# Substitutions in a nanobody directed at YoeB

The starting design was a 124-residue nanobody (VHH) modelled against the endoribonuclease YoeB from Actinomycetes.

Target sequence: MSLRIVFTPHAWQEYDTWLRHDTKMARRISKLIIDVQRDPHGTGLGKPELLKGPLAGWSSRRINDEHRLIYRVRGDNLEIAACHGHYEDK

Starting nanobody: QVQLQESGGGLVQAGGSLRLSCTVSGRPLSHYNLGWFRQAAGKGREFVAAMSGLSGYTYHTDSVKGRFTISKDSAKNTMYLQMNSLKPEDTAVYYCAHLLTFLGVNAPEFYSNWGQGTQVTVSS

Computed backbone of the complex, before any changes:
Amino acid sequence: MSLRIVFTPHAWQEYDTWLRHDTKMARRISKLIIDVQRDPHGTGLGKPELLKGPLAGWSSRRINDEHRLIYRVRGDNLEIAACHGHYEDK
Amino acid sequence: QVQLQESGGGLVQAGGSLRLSCTVSGRPLSHYNLGWFRQAAGKGREFVAAMSGLSGYTYHTDSVKGRFTISKDSAKNTMYLQMNSLKPEDTAVYYCAHLLTFLGVNAPEFYSNWGQGTQVTVSS
Repeated sequence: MSLRIVFTPHAWQEYDTWLRHDTKMARRISKLIIDVQRDPHGTGLGKPELLKGPLAGWSSRRINDEHRLIYRVRGDNLEIAACHGHYEDK
Repeated sequence: QVQLQESGGGLVQAGGSLRLSCTVSGRPLSHYNLGWFRQAAGKGREFVAAMSGLSGYTYHTDSVKGRFTISKDSAKNTMYLQMNSLKPEDTAVYYCAHLLTFLGVNAPEFYSNWGQGTQVTVSS
């Protein structure tokens, strides 16, 4: 059974903005989401990383130098919290 | 590293207005989520409002909803906080900061690269 893809309202607005203004970014984000869906804990695309600090319990994948996909698996859900911007561990 | 600088603070009578600015150095505003916090003397930092530089999505705390409006000017790489109908309770140092994700929009620990702050004083 495939994980259900669940966007937070804000993450959906980020994805929709990419769809409207930069379809290459939207396609990369979709590719990352599909890769996570197939193997959420593997060593797939975008240098998977477990996050620390305030984002403990979440994971990231690199969209590019500037942007990250932030996600987690909870039950049957792949929750997407962000697909724009990145954190700095400082 | 994003660097942020606030400006536009000052002394104003109750009922008045001020517009604060947060200028982003280095990369385009669209790369960031940004928020405003305020800190009254002797208190912790309180969330005011936040905005996505990408989508323009905004969120305001209940106490300022309808009175404060957050906006941007991408050409000037600047976020604004328009503060109307000011009350003495709005007196504080106002900070802008980089928001990691909207998951923690209300929480200071989800913010980094805090600006130096700008004082807003509302006289009764």

Numbering runs sequentially along each chain and follows no antibody scheme. Nothing was measured: all structures and outcomes were computed.

The nanobody used all three of its binding loops. In CDR1, R27 formed a salt bridge with target E66, and S30 made a backbone hydrogen bond to target H84. In CDR2, L54 and Y57 lay along a target helix spanning H10 to W18. CDR3 placed L100, T101, F102, L103 and F110 against a largely nonpolar surface that included target P54, L55, A81 and Y87.

Each variant was compared with the parent sequence, meaning the best design up to that point.

## F102I and F110G

Under F102I and F110G, predicted affinity fell sharply. In the parent's CDR3, F102 had rested on target H10, and F110 on target P54 and L55. The variant could not be placed reliably. Losing both rings plausibly removed too much nonpolar surface, though their effects could not be separated.

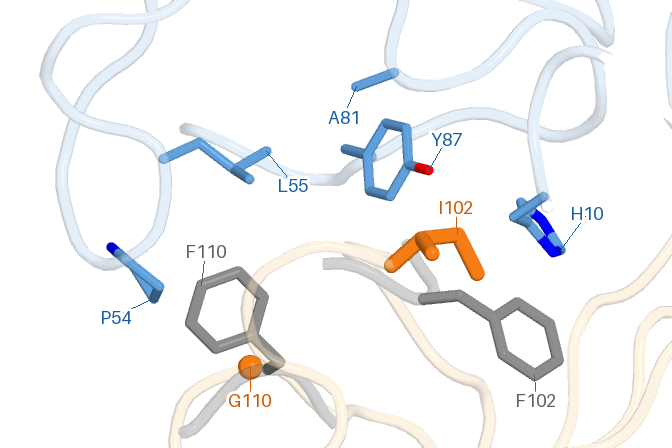
F102I and F110G near target H10, P54, L55 and Y87, with old side chains gray, new ones orange and target residues blue. Each close-up shows one of several predicted models, with close polar atoms joined by dashes; the text goes by what most predictions agree on, which may be fewer bonds.

## S55T and Y57L

In terms of predicted binding, S55T with Y57L was an improvement over the parent sequence. In CDR2, serine had only grazed target Q13 and T17, whereas threonine, with its extra methyl group, packed against target Q13 and E14. Leucine kept tyrosine's contact with target Q13 but left target H10, which gained a hydrogen bond from nanobody Y59. The pair probably fitted the helix more closely, and both were carried forward.

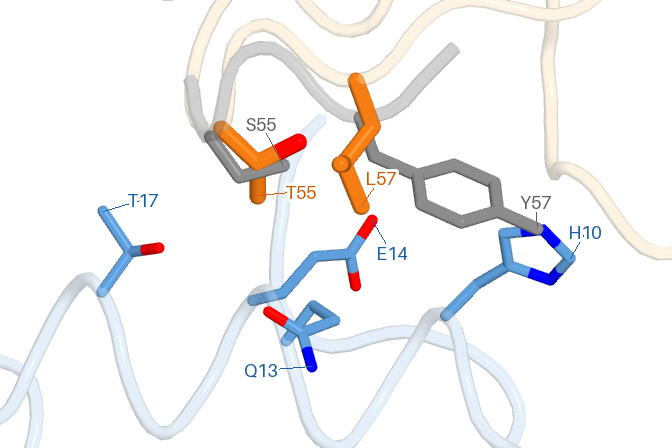
S55T and Y57L beside target H10, Q13, E14 and T17.

## Y32F

The Y32F variant was predicted to bind about as tightly as the parent. Either ring at this CDR1 position only brushed target H84, so the tyrosine hydroxyl appeared to contribute little. The parent was retained.

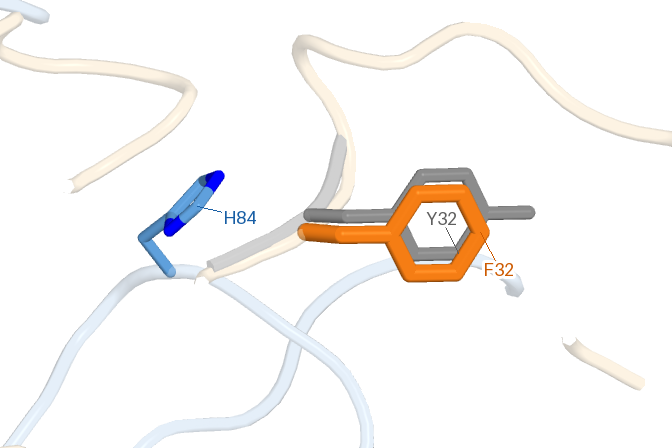
Y32F near target H84.

## N33T and N113K

Carrying N33T and N113K, the nanobody was expected to bind far less readily. N33 in CDR1 had lightly touched target E14 and H84, while N113 in CDR3 had no lasting target contact. No dependable pose emerged, and such sparse contacts did not explain the loss. Both substitutions were discarded.

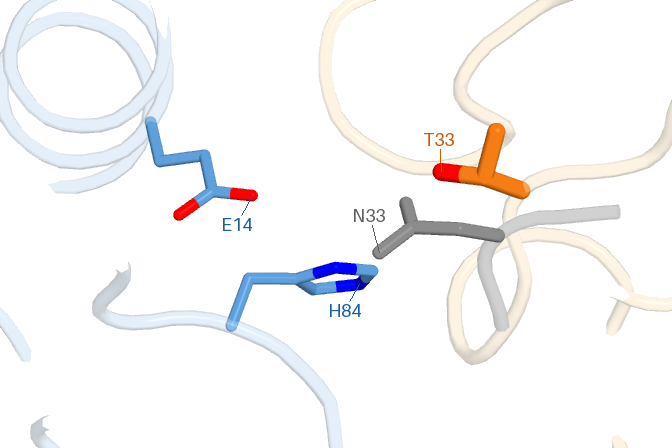
N33T near target E14 and H84.

## Y32T and S52H

As far as modelled binding went, Y32T with S52H was detrimental. Both original residues had grazed target H84. T32 lost touch with the target, while H52 in CDR2 hydrogen-bonded to target E14 and packed against target E14 and H84.

CDR3 also gained contacts, including a backbone hydrogen bond between L100 and target H86. However, nanobody S30 lost its bond to target H84, H31 left target E66, and L54 left target E14. The new interactions seemed to come at the expense of established ones, and the pair was dropped.

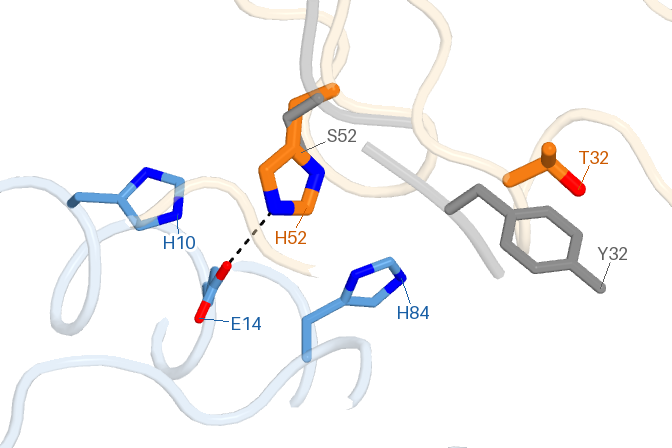
S52H and Y32T near target H10, E14 and H84.

## S52R

With the parent sequence as the baseline, S52R greatly lowered predicted affinity and left no credible pose. Serine had sat at the margin of target H84. Although arginine might have paired with nearby target E14, it was probably too large for this site. Serine stayed.

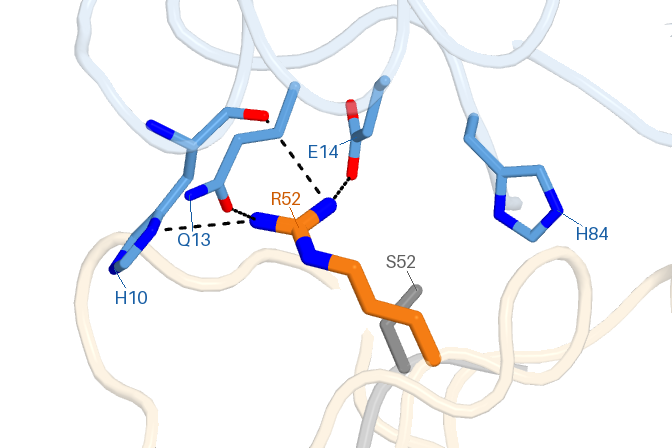
S52R near target H10, Q13, E14 and H84.

## L54W

Under L54W, computed affinity hardly moved. Tryptophan packed against target E14, T17, W18 and H84, as leucine had, and added a hydrogen bond to the backbone of target E14. Meanwhile, nanobody H31 lost contact with target E66. The larger ring brought no net benefit, and leucine was kept.

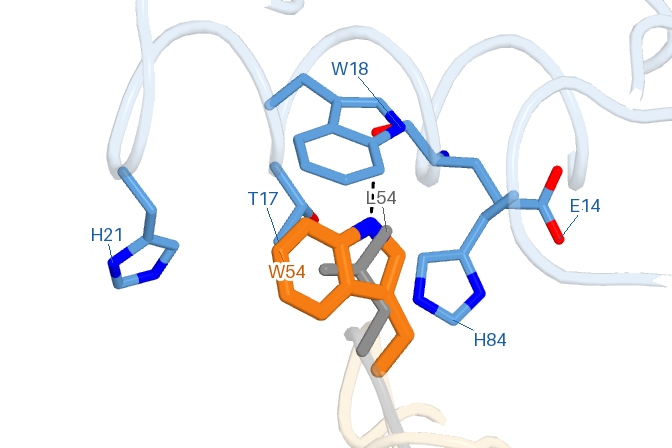
L54W among target E14, T17, W18, H21 and H84.

## L100G

In terms of predicted binding, L100G was a step forward. Leucine had packed against target Y87, whereas glycine made a backbone-to-backbone hydrogen bond with target H86. Nanobody T101 shifted from target L55 to I70, and in CDR2, S52 gained a hydrogen bond to target H10 while T55 packed against it.

Removing the side chain probably let the nanobody settle more favorably. The backbone bond alone was unlikely to be the explanation, since it had also formed with leucine in the Y32T and S52H variant. L100G joined the parent sequence.

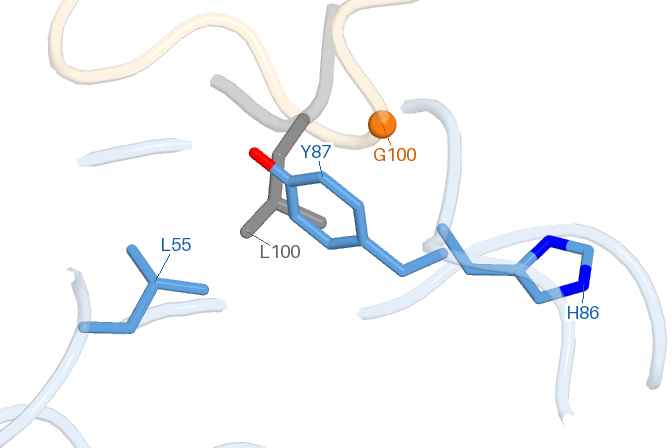
L100G beside target L55, H86 and Y87.

## L54E and E109D

The variant with L54E and E109D was predicted to be a much looser binder, with no trustworthy pose. L54 had nestled among target E14, T17, W18 and H84, and E109 in CDR3 had lain against target P54. A carboxylate beside target E14 could have been repelled, and the shorter aspartate might have fallen short of the proline. Neither was tested alone, and neither was kept.

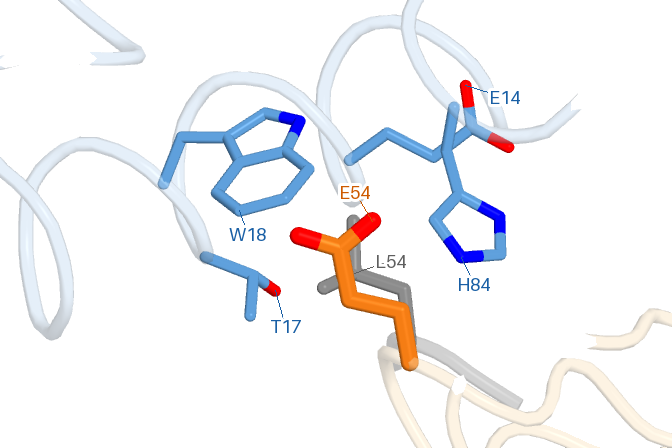
L54E laid onto the earlier design's pose, with target E14, T17, W18 and H84.

## L103I

With L103I, the nanobody was expected to bind more readily. Leucine in CDR3 had contacted target L55, W58 and A81. Isoleucine kept target L55 and A81, left W58, and reached I70 and A82 on the target's strands. Because the two side chains are isomers, the gain probably came from shape, with branching nearer the backbone suiting this nonpolar patch. L103I was carried forward.

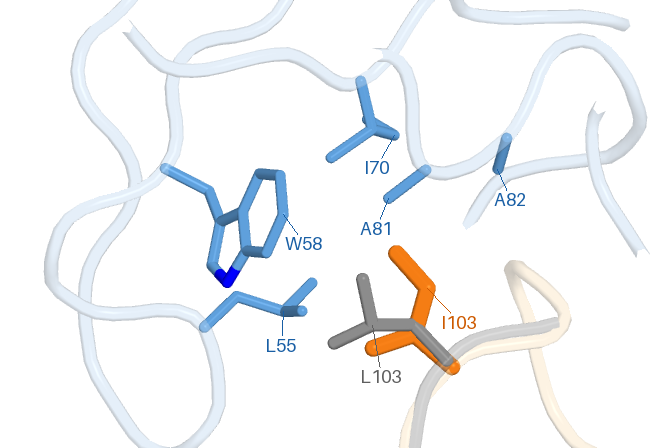
L103I among target L55, W58, I70, A81 and A82.

## T55S and L57Y

For predicted binding, the reversion T55S with L57Y was detrimental. Threonine had packed against target H10, Q13 and E14, but serine made only glancing contacts. Tyrosine covered target H10 and Q13 as leucine had, yet nanobody S52 and Y59 both lost their hydrogen bonds to target H10. T55 and L57 apparently supported that network as a pair, and both remained.

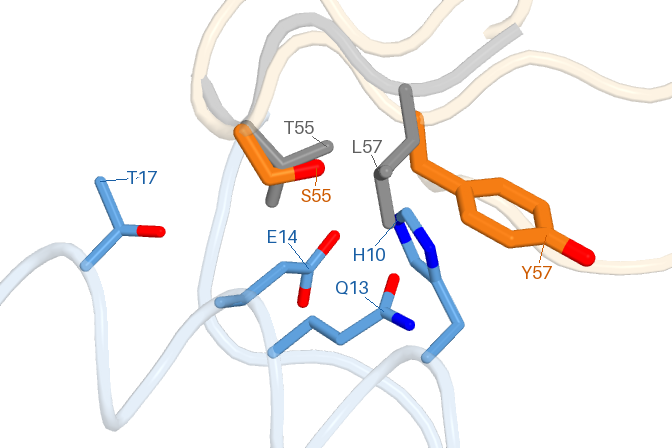
T55S and L57Y beside target H10, Q13, E14 and T17.

## L54W with G100 and I103

Against the updated parent sequence, L54W lowered predicted affinity. Tryptophan again kept leucine's packing partners and bonded to the backbone of target E14. Nanobody T101 gained contact with target H86, but framework V2 lost a backbone hydrogen bond to target E88, R27 lost packing against target E66, and S52 lost its bond to target H10. Bulk tolerated earlier now seemed to disturb the fit, so leucine stayed.

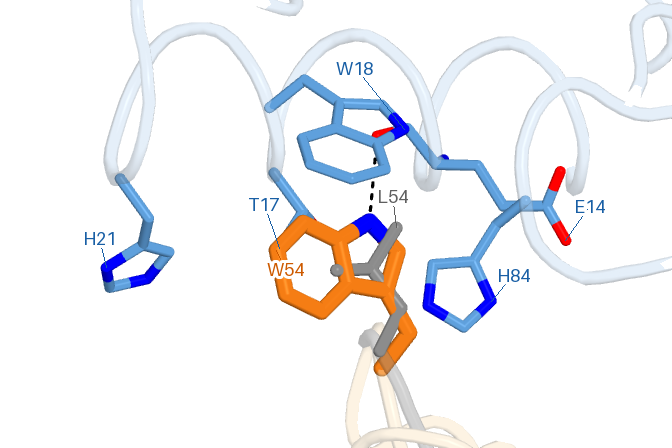
L54W with target E14, T17, W18, H21 and H84.

## F110L

Under F110L, modelled affinity moved downward. Leucine still packed against target P54 and L55, but the backbone hydrogen bond that F110 made to target Y87 disappeared. At target H10, a new bond from nanobody T55 replaced those from S52 and Y59. Nonpolar character alone seemed insufficient to hold the pose, and phenylalanine was retained.

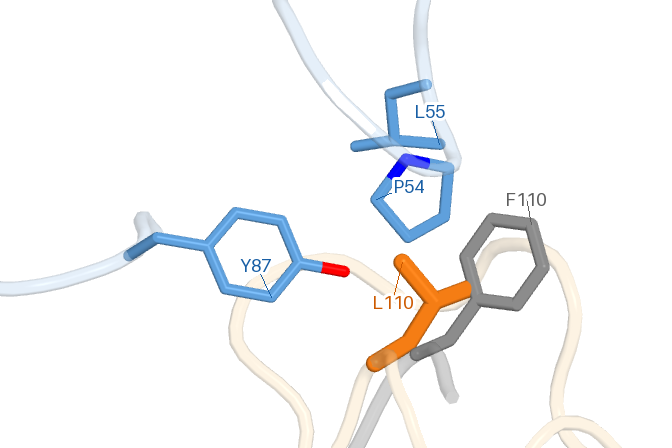
F110L beside target P54, L55 and Y87.

## T55H

In terms of predicted binding, T55H was a large step backward, and the model found no convincing pose. Threonine had fitted against target H10, Q13 and E14, where an imidazole ring probably lacked room. The parent was unchanged.

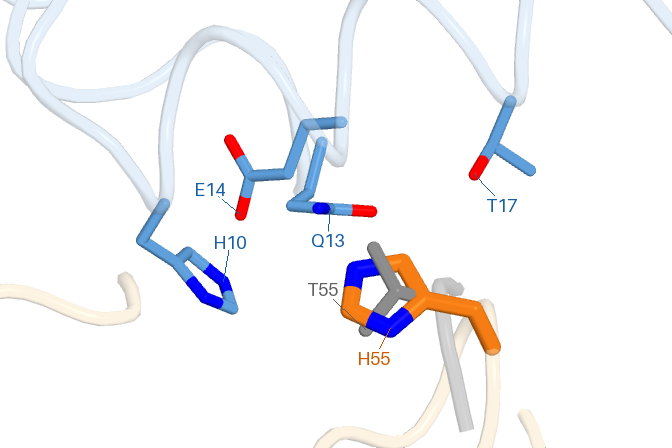
T55H near target H10, Q13, E14 and T17.

## R27T and G100I

The variant with R27T and G100I was predicted to be a far looser binder. Threonine lost arginine's salt bridge and packing with target E66. Isoleucine packed against target Y87, as leucine once had, and gave up the backbone bond to target H86.

CDR3 regained earlier contacts with target L55 and W58, while nanobody V2 lost its bond to target E88, and S52 and T55 lost their interactions with target H10. This resembled an undoing of L100G, although the missing salt bridge could also have contributed. Both were rejected.

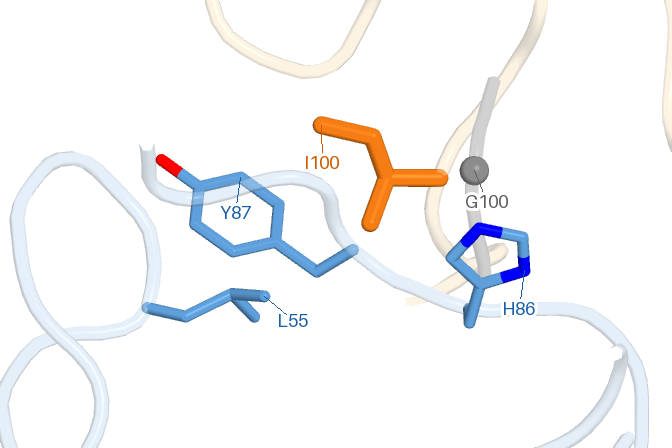
G100I beside target L55, H86 and Y87.

## Y32F and F110S

Bearing Y32F and F110S, the nanobody was expected to bind much less readily. Position 32 stayed peripheral, grazing target E88 and now H84. S110 kept the backbone bond to target Y87 but lost the packing against target P54 and L55, and nanobody S52 lost its bond to target H10. F110S was the likelier cause, since Y32F alone had been neutral in an earlier parent. Neither was kept.

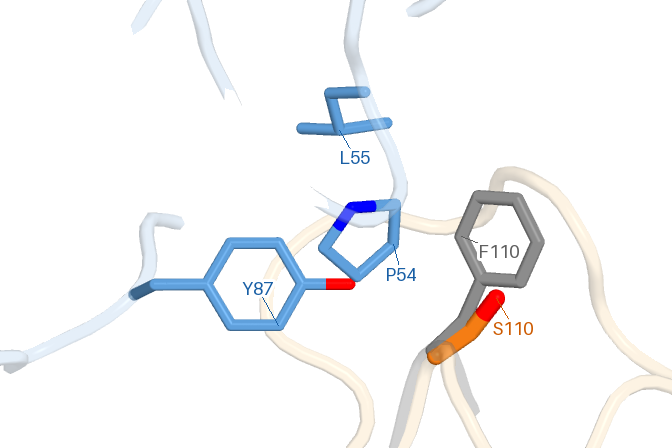
F110S beside target P54, L55 and Y87.

## The final design

The best design carried S55T, Y57L, L100G and L103I. It was predicted to bind far better than the starting nanobody, with a confidently modelled interface.

Final nanobody: QVQLQESGGGLVQAGGSLRLSCTVSGRPLSHYNLGWFRQAAGKGREFVAAMSGLTGLTYHTDSVKGRFTISKDSAKNTMYLQMNSLKPEDTAVYYCAHLGTFIGVNAPEFYSNWGQGTQVTVSS

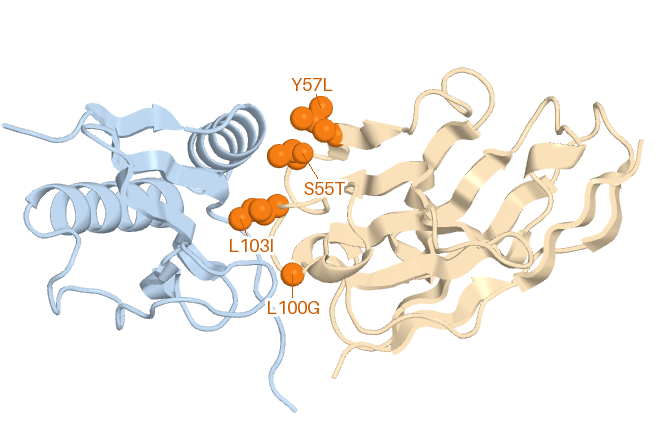
The final complex, with the target pale blue, the nanobody pale orange and side chains that differ from the start as orange spheres.

## What YoeB asked of a binder

Along the target helix, the predictions favored compact CDR2 side chains: leucine at 54 against target T17 and W18, threonine at 55 paired with leucine at 57, and S52 and Y59 as hydrogen-bond partners for target H10.

In CDR3, they favored glycine at 100 beside the backbone of target H86, isoleucine at 103 against target L55, I70, A81 and A82, and phenylalanine at 110 over target P54 and L55. The final interface also retained F102 against target H10 and the salt bridge from R27 to target E66, though neither was tested alone.

The predictions argued against bulky residues at nanobody positions 52 and 55, tryptophan at 54, large aliphatic side chains at 100 and smaller replacements for F110. Less certainly, they disfavored an acid at 54 near target E14. A new hydrogen bond was no guarantee of a predicted gain when established contacts were lost elsewhere.